# Substitutions in an antibody Fv modeled against a Ruminococcus protein

A tyrosine on one strand of the target meets two heavy-chain loops of the starting antibody, offering them its ring, hydroxyl and backbone. The target is a pre-peptidase C-terminal domain-containing protein from Ruminococcus, possibly just one domain of it. All structures here are computed, and every effect on binding is a prediction drawn from them rather than a measurement.

Target sequence: METKADETINGSIGFVNDKKEYDQYDWYMFNINERKHIIINTNSPEPFQYEIRLIGTDGEQTLSYTTCRGEIETIEYDLEPGRYYIRIYSSNYGEYEFSYNLNYDFNDG

Starting Fv: VH: QVQLQQSGPELVKPGVSVKISCKASGYTFTDHEIYWVKQRPGQGLEWIGWINPLVGKTKYNEKFKGKATLTADTSSSTASMQLSSLTSEDSAVYFCAREEKFLMLYWGQGTSVTVSS VL: DIVLTQSPASLAVSLGQRATISCRASESLQVYGYNFLNWYQQKPGQPPKLLIYRASTLQSGIPARFSGSGSRTDFTLTINPVEADDVATYYCQQNKKDQQTFGSGTKLEIK

The prefixes H: and L: mark the antibody's heavy and light chains, and unprefixed residues belong to the target. Numbering is sequential along each chain.

## Heavy-chain loops beside R53 and Y65

In step 1, when D to N at position H:31 and N to S at L:95 are introduced, the predicted complex is about as tight as before. Both positions hydrogen-bond through their backbones, H:31 to R53 and L:95 to Q49. These bonds survive, which probably explains the tolerance. The starting design stays in place.

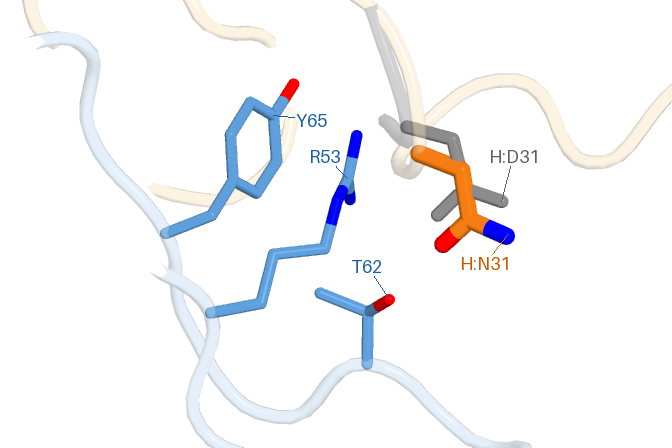
D to N at H:31 beside R53, T62 and Y65, with the old side chain gray, the new one orange and target residues blue. In every panel, a dashed line is a polar contact in that particular model; the text follows the consensus of the predictions, so the two can differ.

If step 2 changes E to I at H:33 and L to F at H:54, predicted binding falls sharply. Originally H:E33 hydrogen-bonds to T67, and H:L54 rests against T62, S64 and Y65. Isoleucine cannot make that bond and phenylalanine needs more room, but the variant yields no reliable model, so its contacts are unknown. Neither substitution is kept.

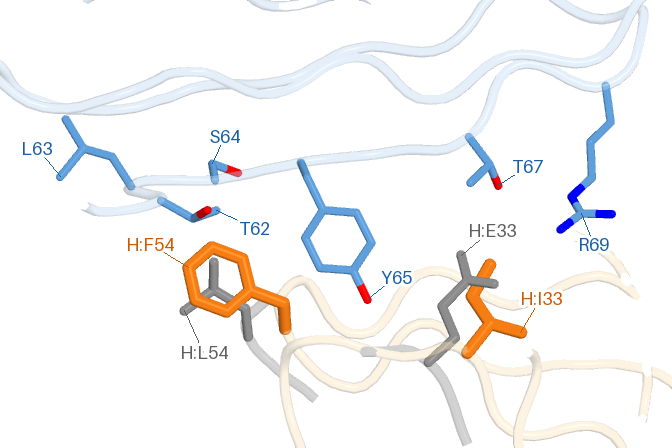
L to F at H:54 and E to I at H:33, with T62, S64, Y65, T67 and R69.

## Y89 and the nearby aromatic residues

Step 3 pairs K to D at H:101 with F to L at L:36, and the expected effect on affinity is beneficial. The lysine only leans on Y89, whereas the aspartate hydrogen-bonds to Y89 and S91, a natural role for a carboxylate among hydroxyls. The leucine retains the contact with Q49 but gives up N92. Elsewhere, H:D31 gains a salt bridge to R53, and H:E99 no longer sits near the like-charged E51. Both substitutions are carried forward.

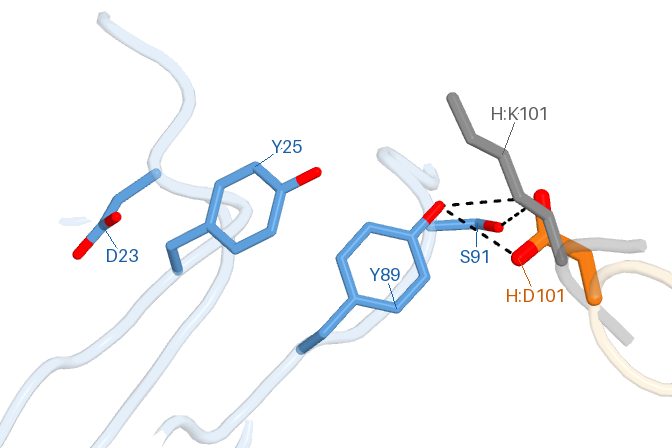
K to D at H:101, with D23, Y25, Y89 and S91.

Carrying L to F at H:54 and Y to F at L:32, the step 4 variant is predicted to bind far more weakly than the best design so far. H:F54 adds L63 to the leucine's contacts. L:F32 stays against Y96 and F98 but loses E46 and, lacking a hydroxyl, the hydrogen bond to the S99 backbone. Either extra bulk or the missing hydroxyl could be costly, and the pair is dropped.

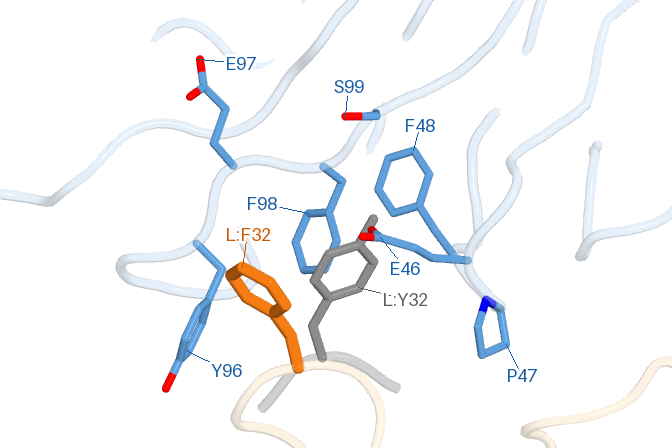
Y to F at L:32, with E46, Y96, F98 and S99.

When step 5 introduces L to W at H:54 and R to I at L:54, the modeled complex is much weaker. The tryptophan bonds to the L63 backbone and touches Y65, but leaves T62 and S64. L:I54 meets Y93 as the arginine does. The large indole may fit the strand poorly, although the lost arginine could also matter. Both are discarded.

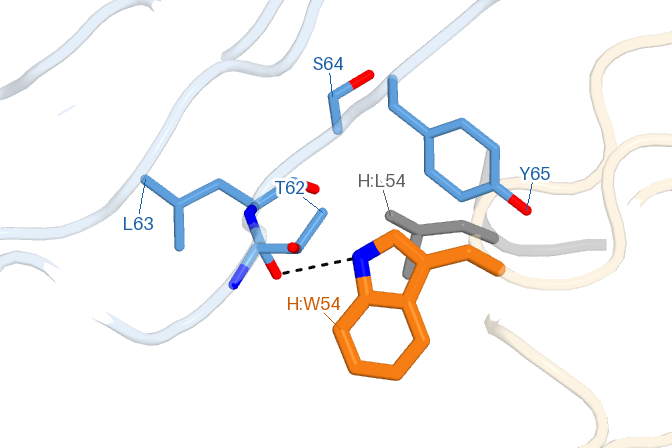
L to W at H:54, with T62, L63, S64 and Y65.

If step 6 changes G to K at L:33 and R to K at L:54, predicted binding stays about level. The glycine only grazes Y96, while L:K33 lies against it and forms a salt bridge with E95. L:K54 preserves the Y93 contact. Losses elsewhere, including the bond from L:Y32 to S99, may offset the new charge pair. The best design so far is unchanged.

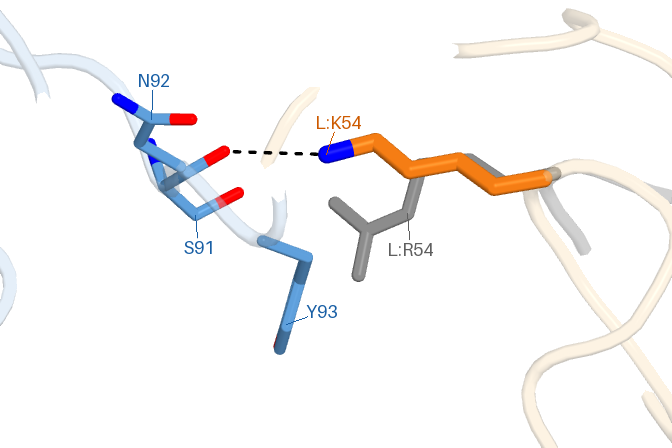
R to K at L:54, with S91, N92 and Y93.

## The surface around R69

For N to T at H:52 with F to V at H:102, in step 7, the expected effect is strongly detrimental. H:N52 touches Y65 and bonds to its backbone, while H:F102 covers Q49, Y50 and T67. Shorter, branched side chains may fail to reach these partners, but no trustworthy bound arrangement emerges to test that idea. The substitutions are dropped.

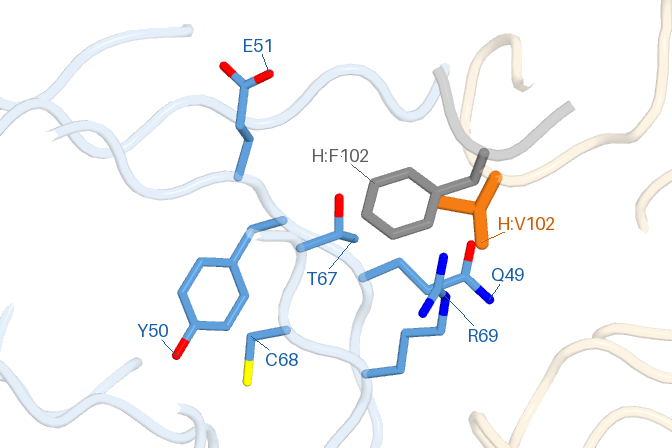
F to V at H:102, with Q49, Y50, T67, C68 and R69.

With K to Y at L:96 and Q to E at L:100, the step 8 variant is predicted to be a stronger binder than the best design so far. Both original residues merely brush R69. Now the tyrosine rests on P47, a favorable pairing of rings, and the glutamate forms a salt bridge with R69. Exchanging a nearby positive charge for a negative one plausibly suits this arginine. Both are kept.

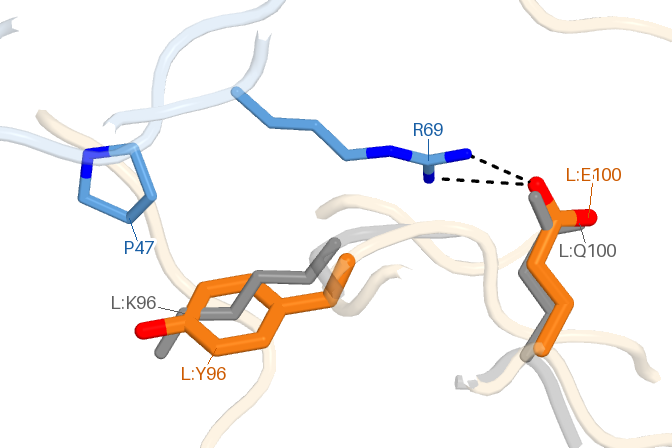
K to Y at L:96 and Q to E at L:100, with P47 and R69.

## The Y93 loop and the S64 strand

When G to L at L:33 and R to N at L:54 enter in step 9, the predicted complex is weaker. The leucine touches Y96 but lacks the backbone hydrogen bond that the glycine now makes there. The arginine bonds to the N92 backbone and lies against Y93, whereas asparagine holds no lasting contact, probably because it is too short. Neither is retained.

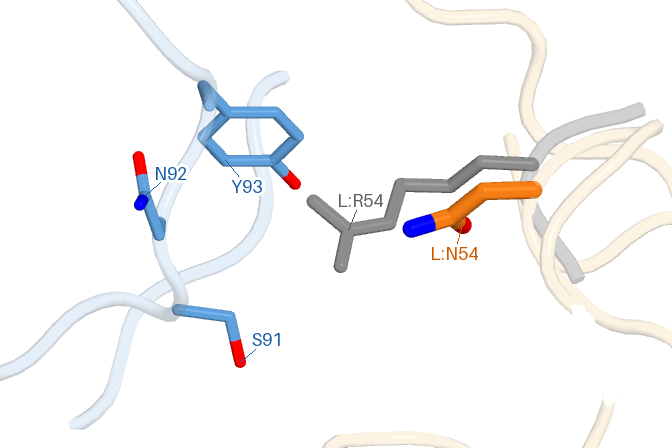
R to N at L:54, with S91, N92 and Y93.

If step 10 changes L to R at H:54 and Y to H at L:34, predicted binding drops steeply. H:R54 bonds to the backbones of T62 and L63 but abandons Y65. L:Y34 contacts Y93, Y96 and F98; histidine keeps only Y93 of these and turns to N92. The new hydrogen bonds seem a poor exchange for contact with aromatic rings, and the pair is discarded.

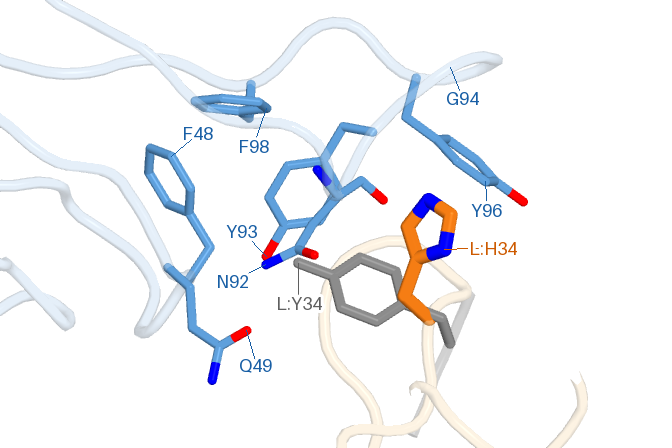
Y to H at L:34, with N92, Y93, Y96 and F98.

Step 11 combines V to L at H:55 with Y to I at L:34, and the expected effect is markedly detrimental. Valine sits against S64, but the longer leucine only skims it and its neighbors. L:I34 reaches N92, Y93 and F98 but not Y96. H:T30 also loses its backbone bond to Y65, and H:K59 its salt bridge to E73, suggesting that the heavy chain is displaced. Neither substitution is kept.

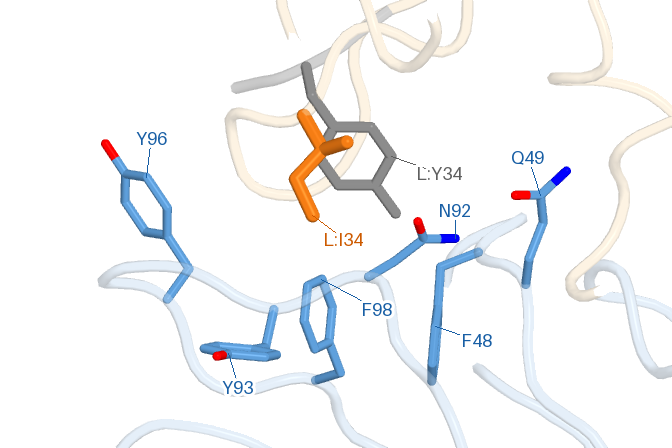
Y to I at L:34, with N92, Y93, Y96 and F98.

Carrying D to Y at H:101 and L to Y at L:36, the step 12 variant is predicted to bind more weakly than the best design so far. H:Y101 trades the hydrogen bond to Y89 for bonds to Q49, S90 and S91. L:Y36 keeps Q49 and adds a bond to N92. These richer contacts do not explain the result, though L:R54 loses Y93 and L:G33 its bond to Y96. The pair is set aside.

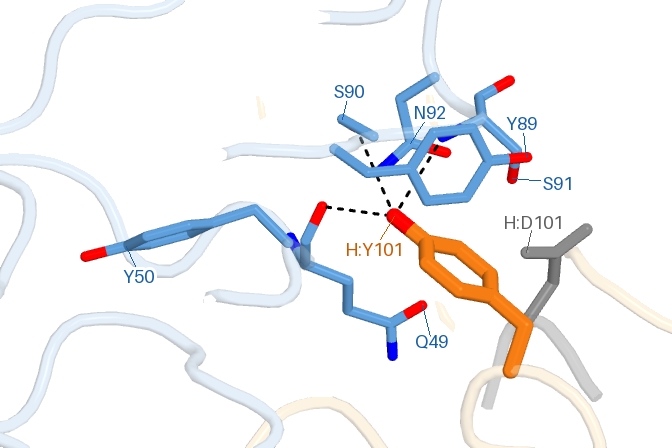
D to Y at H:101, with Q49, Y89, S90 and S91.

When step 13 introduces D to N at H:31 and V to H at H:55, the modeled complex is far weaker. Asparagine keeps the backbone bond to R53 but not the salt bridge. Histidine gives up S64 to bond with the Y65 backbone, while H:L54 loses T62 and H:K57 its bond to T66. The bulkier histidine is the likelier cause, since asparagine is tolerated in step 1, albeit before the salt bridge forms. Both are dropped.

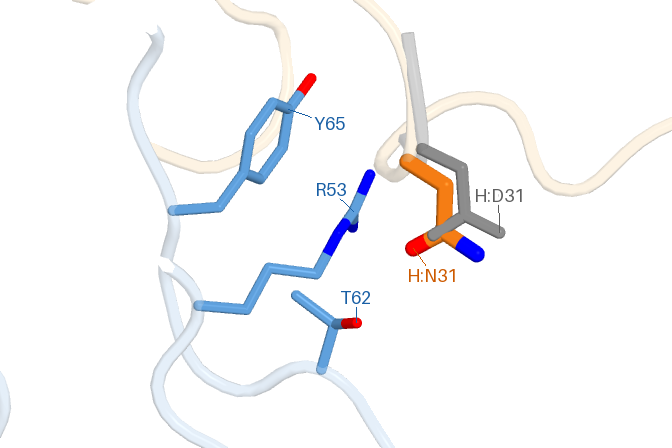
D to N at H:31, with R53, T62 and Y65.

If step 14 changes Y to D at L:34 and R to L at L:54, predicted binding goes down. Aspartate only grazes the N92 to G94 stretch, leaving Y96 and F98. Leucine scarcely reaches N92 and loses the arginine's backbone bond and Y93 contact. The light chain appears to need greater reach here, and neither is retained.

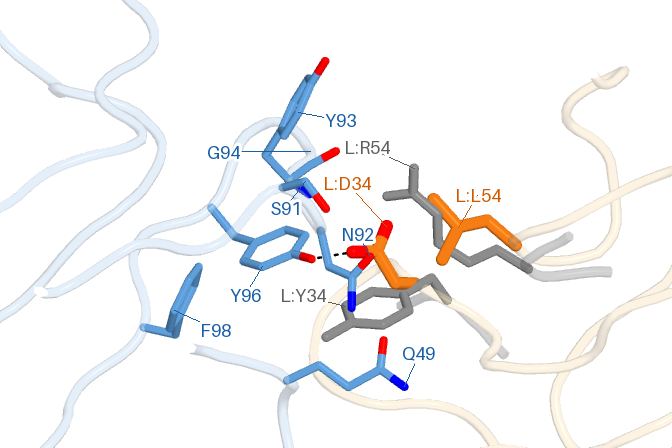
Y to D at L:34 and R to L at L:54, with N92, Y93, Y96 and F98.

## R53, T62 and E73

In step 15, the expected effect of D to L at H:31 with V to T at H:55 is beneficial. Leucine gives up both the backbone bond and the salt bridge to R53 and settles against T62. Threonine, shaped like valine, stays on S64, and H:N52 gains a further hydrogen bond to Y65. An exposed salt bridge may be worth less than a close fit along this strand. Both substitutions are carried forward.

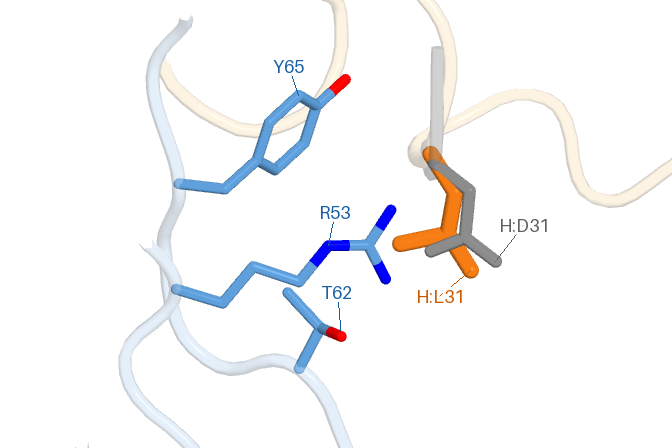
D to L at H:31, with R53, T62 and Y65.

With L to D at H:31 and E to Q at L:100, the step 16 variant is predicted to be weaker than the best design so far. Aspartate recovers its R53 bonds in place of the T62 contact, while glutamine loses the R69 salt bridge. L:V31 and L:Y96 also leave P47. At least one of the replaced residues seems valuable, but the paired reversal cannot say which. Neither reversal is kept.

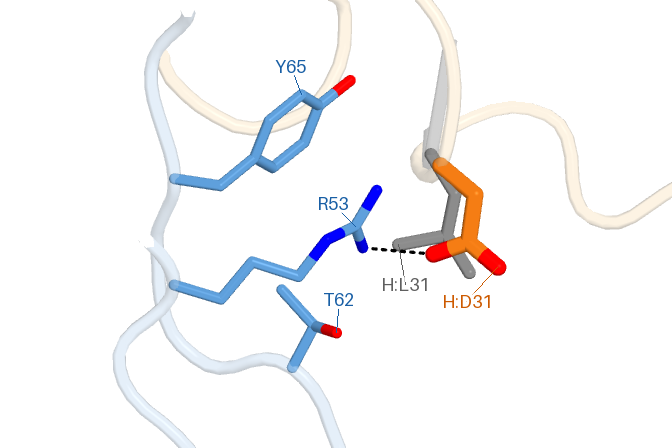
L to D at H:31, with R53, T62 and Y65.

When step 17 introduces Y to L at H:35 and K to W at H:57, the predicted complex is much weaker. The tyrosine only brushes R69, and leucine makes no stable contact. Tryptophan touches T74 but forfeits the lysine's hydrogen bond to T66 and salt bridge to E73. That loss may dominate, although H:Y35 could also support the antibody's own structure. Both are discarded.

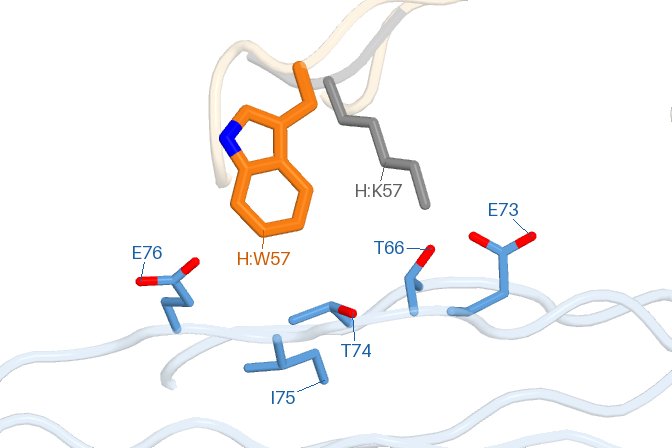
K to W at H:57, with T66, E73 and T74.

## The interface as a whole

The best design overall comes from step 15 and is predicted to bind far better than the start, with a confidently modeled interface. It carries H:L31, H:T55, H:D101, L:L36, L:Y96 and L:E100.

Final Fv: VH: QVQLQQSGPELVKPGVSVKISCKASGYTFTLHEIYWVKQRPGQGLEWIGWINPLTGKTKYNEKFKGKATLTADTSSSTASMQLSSLTSEDSAVYFCAREEDFLMLYWGQGTSVTVSS VL: DIVLTQSPASLAVSLGQRATISCRASESLQVYGYNLLNWYQQKPGQPPKLLIYRASTLQSGIPARFSGSGSRTDFTLTINPVEADDVATYYCQQNYKDQETFGSGTKLEIK

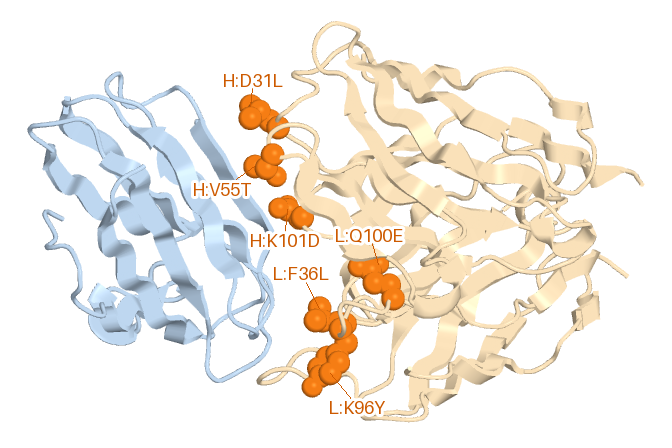
The final complex, with the target pale blue, the binder pale orange and side chains that differ from the start as orange spheres.

Because substitutions come in pairs, individual preferences remain inferences. Along the T62 to T67 strand, the predictions favor leucine at H:31 and H:54, a small branched residue at H:55, and hydrogen-bonding side chains at H:33 and H:52. They favor aromatic rings at H:102 over Q49 and Y50, at L:96 against P47, and at L:32 and L:34 against Y96 and F98.

The models also favor acids at L:98 and L:100 facing R69, lysines at H:57 and H:59 facing E73, aspartate at H:101 beside Y89, and a long basic residue at L:54 reaching Y93. They argue against enlarging H:54 or H:55, shrinking L:34 or H:102, and placing tyrosines at both H:101 and L:36, even where such changes add hydrogen bonds.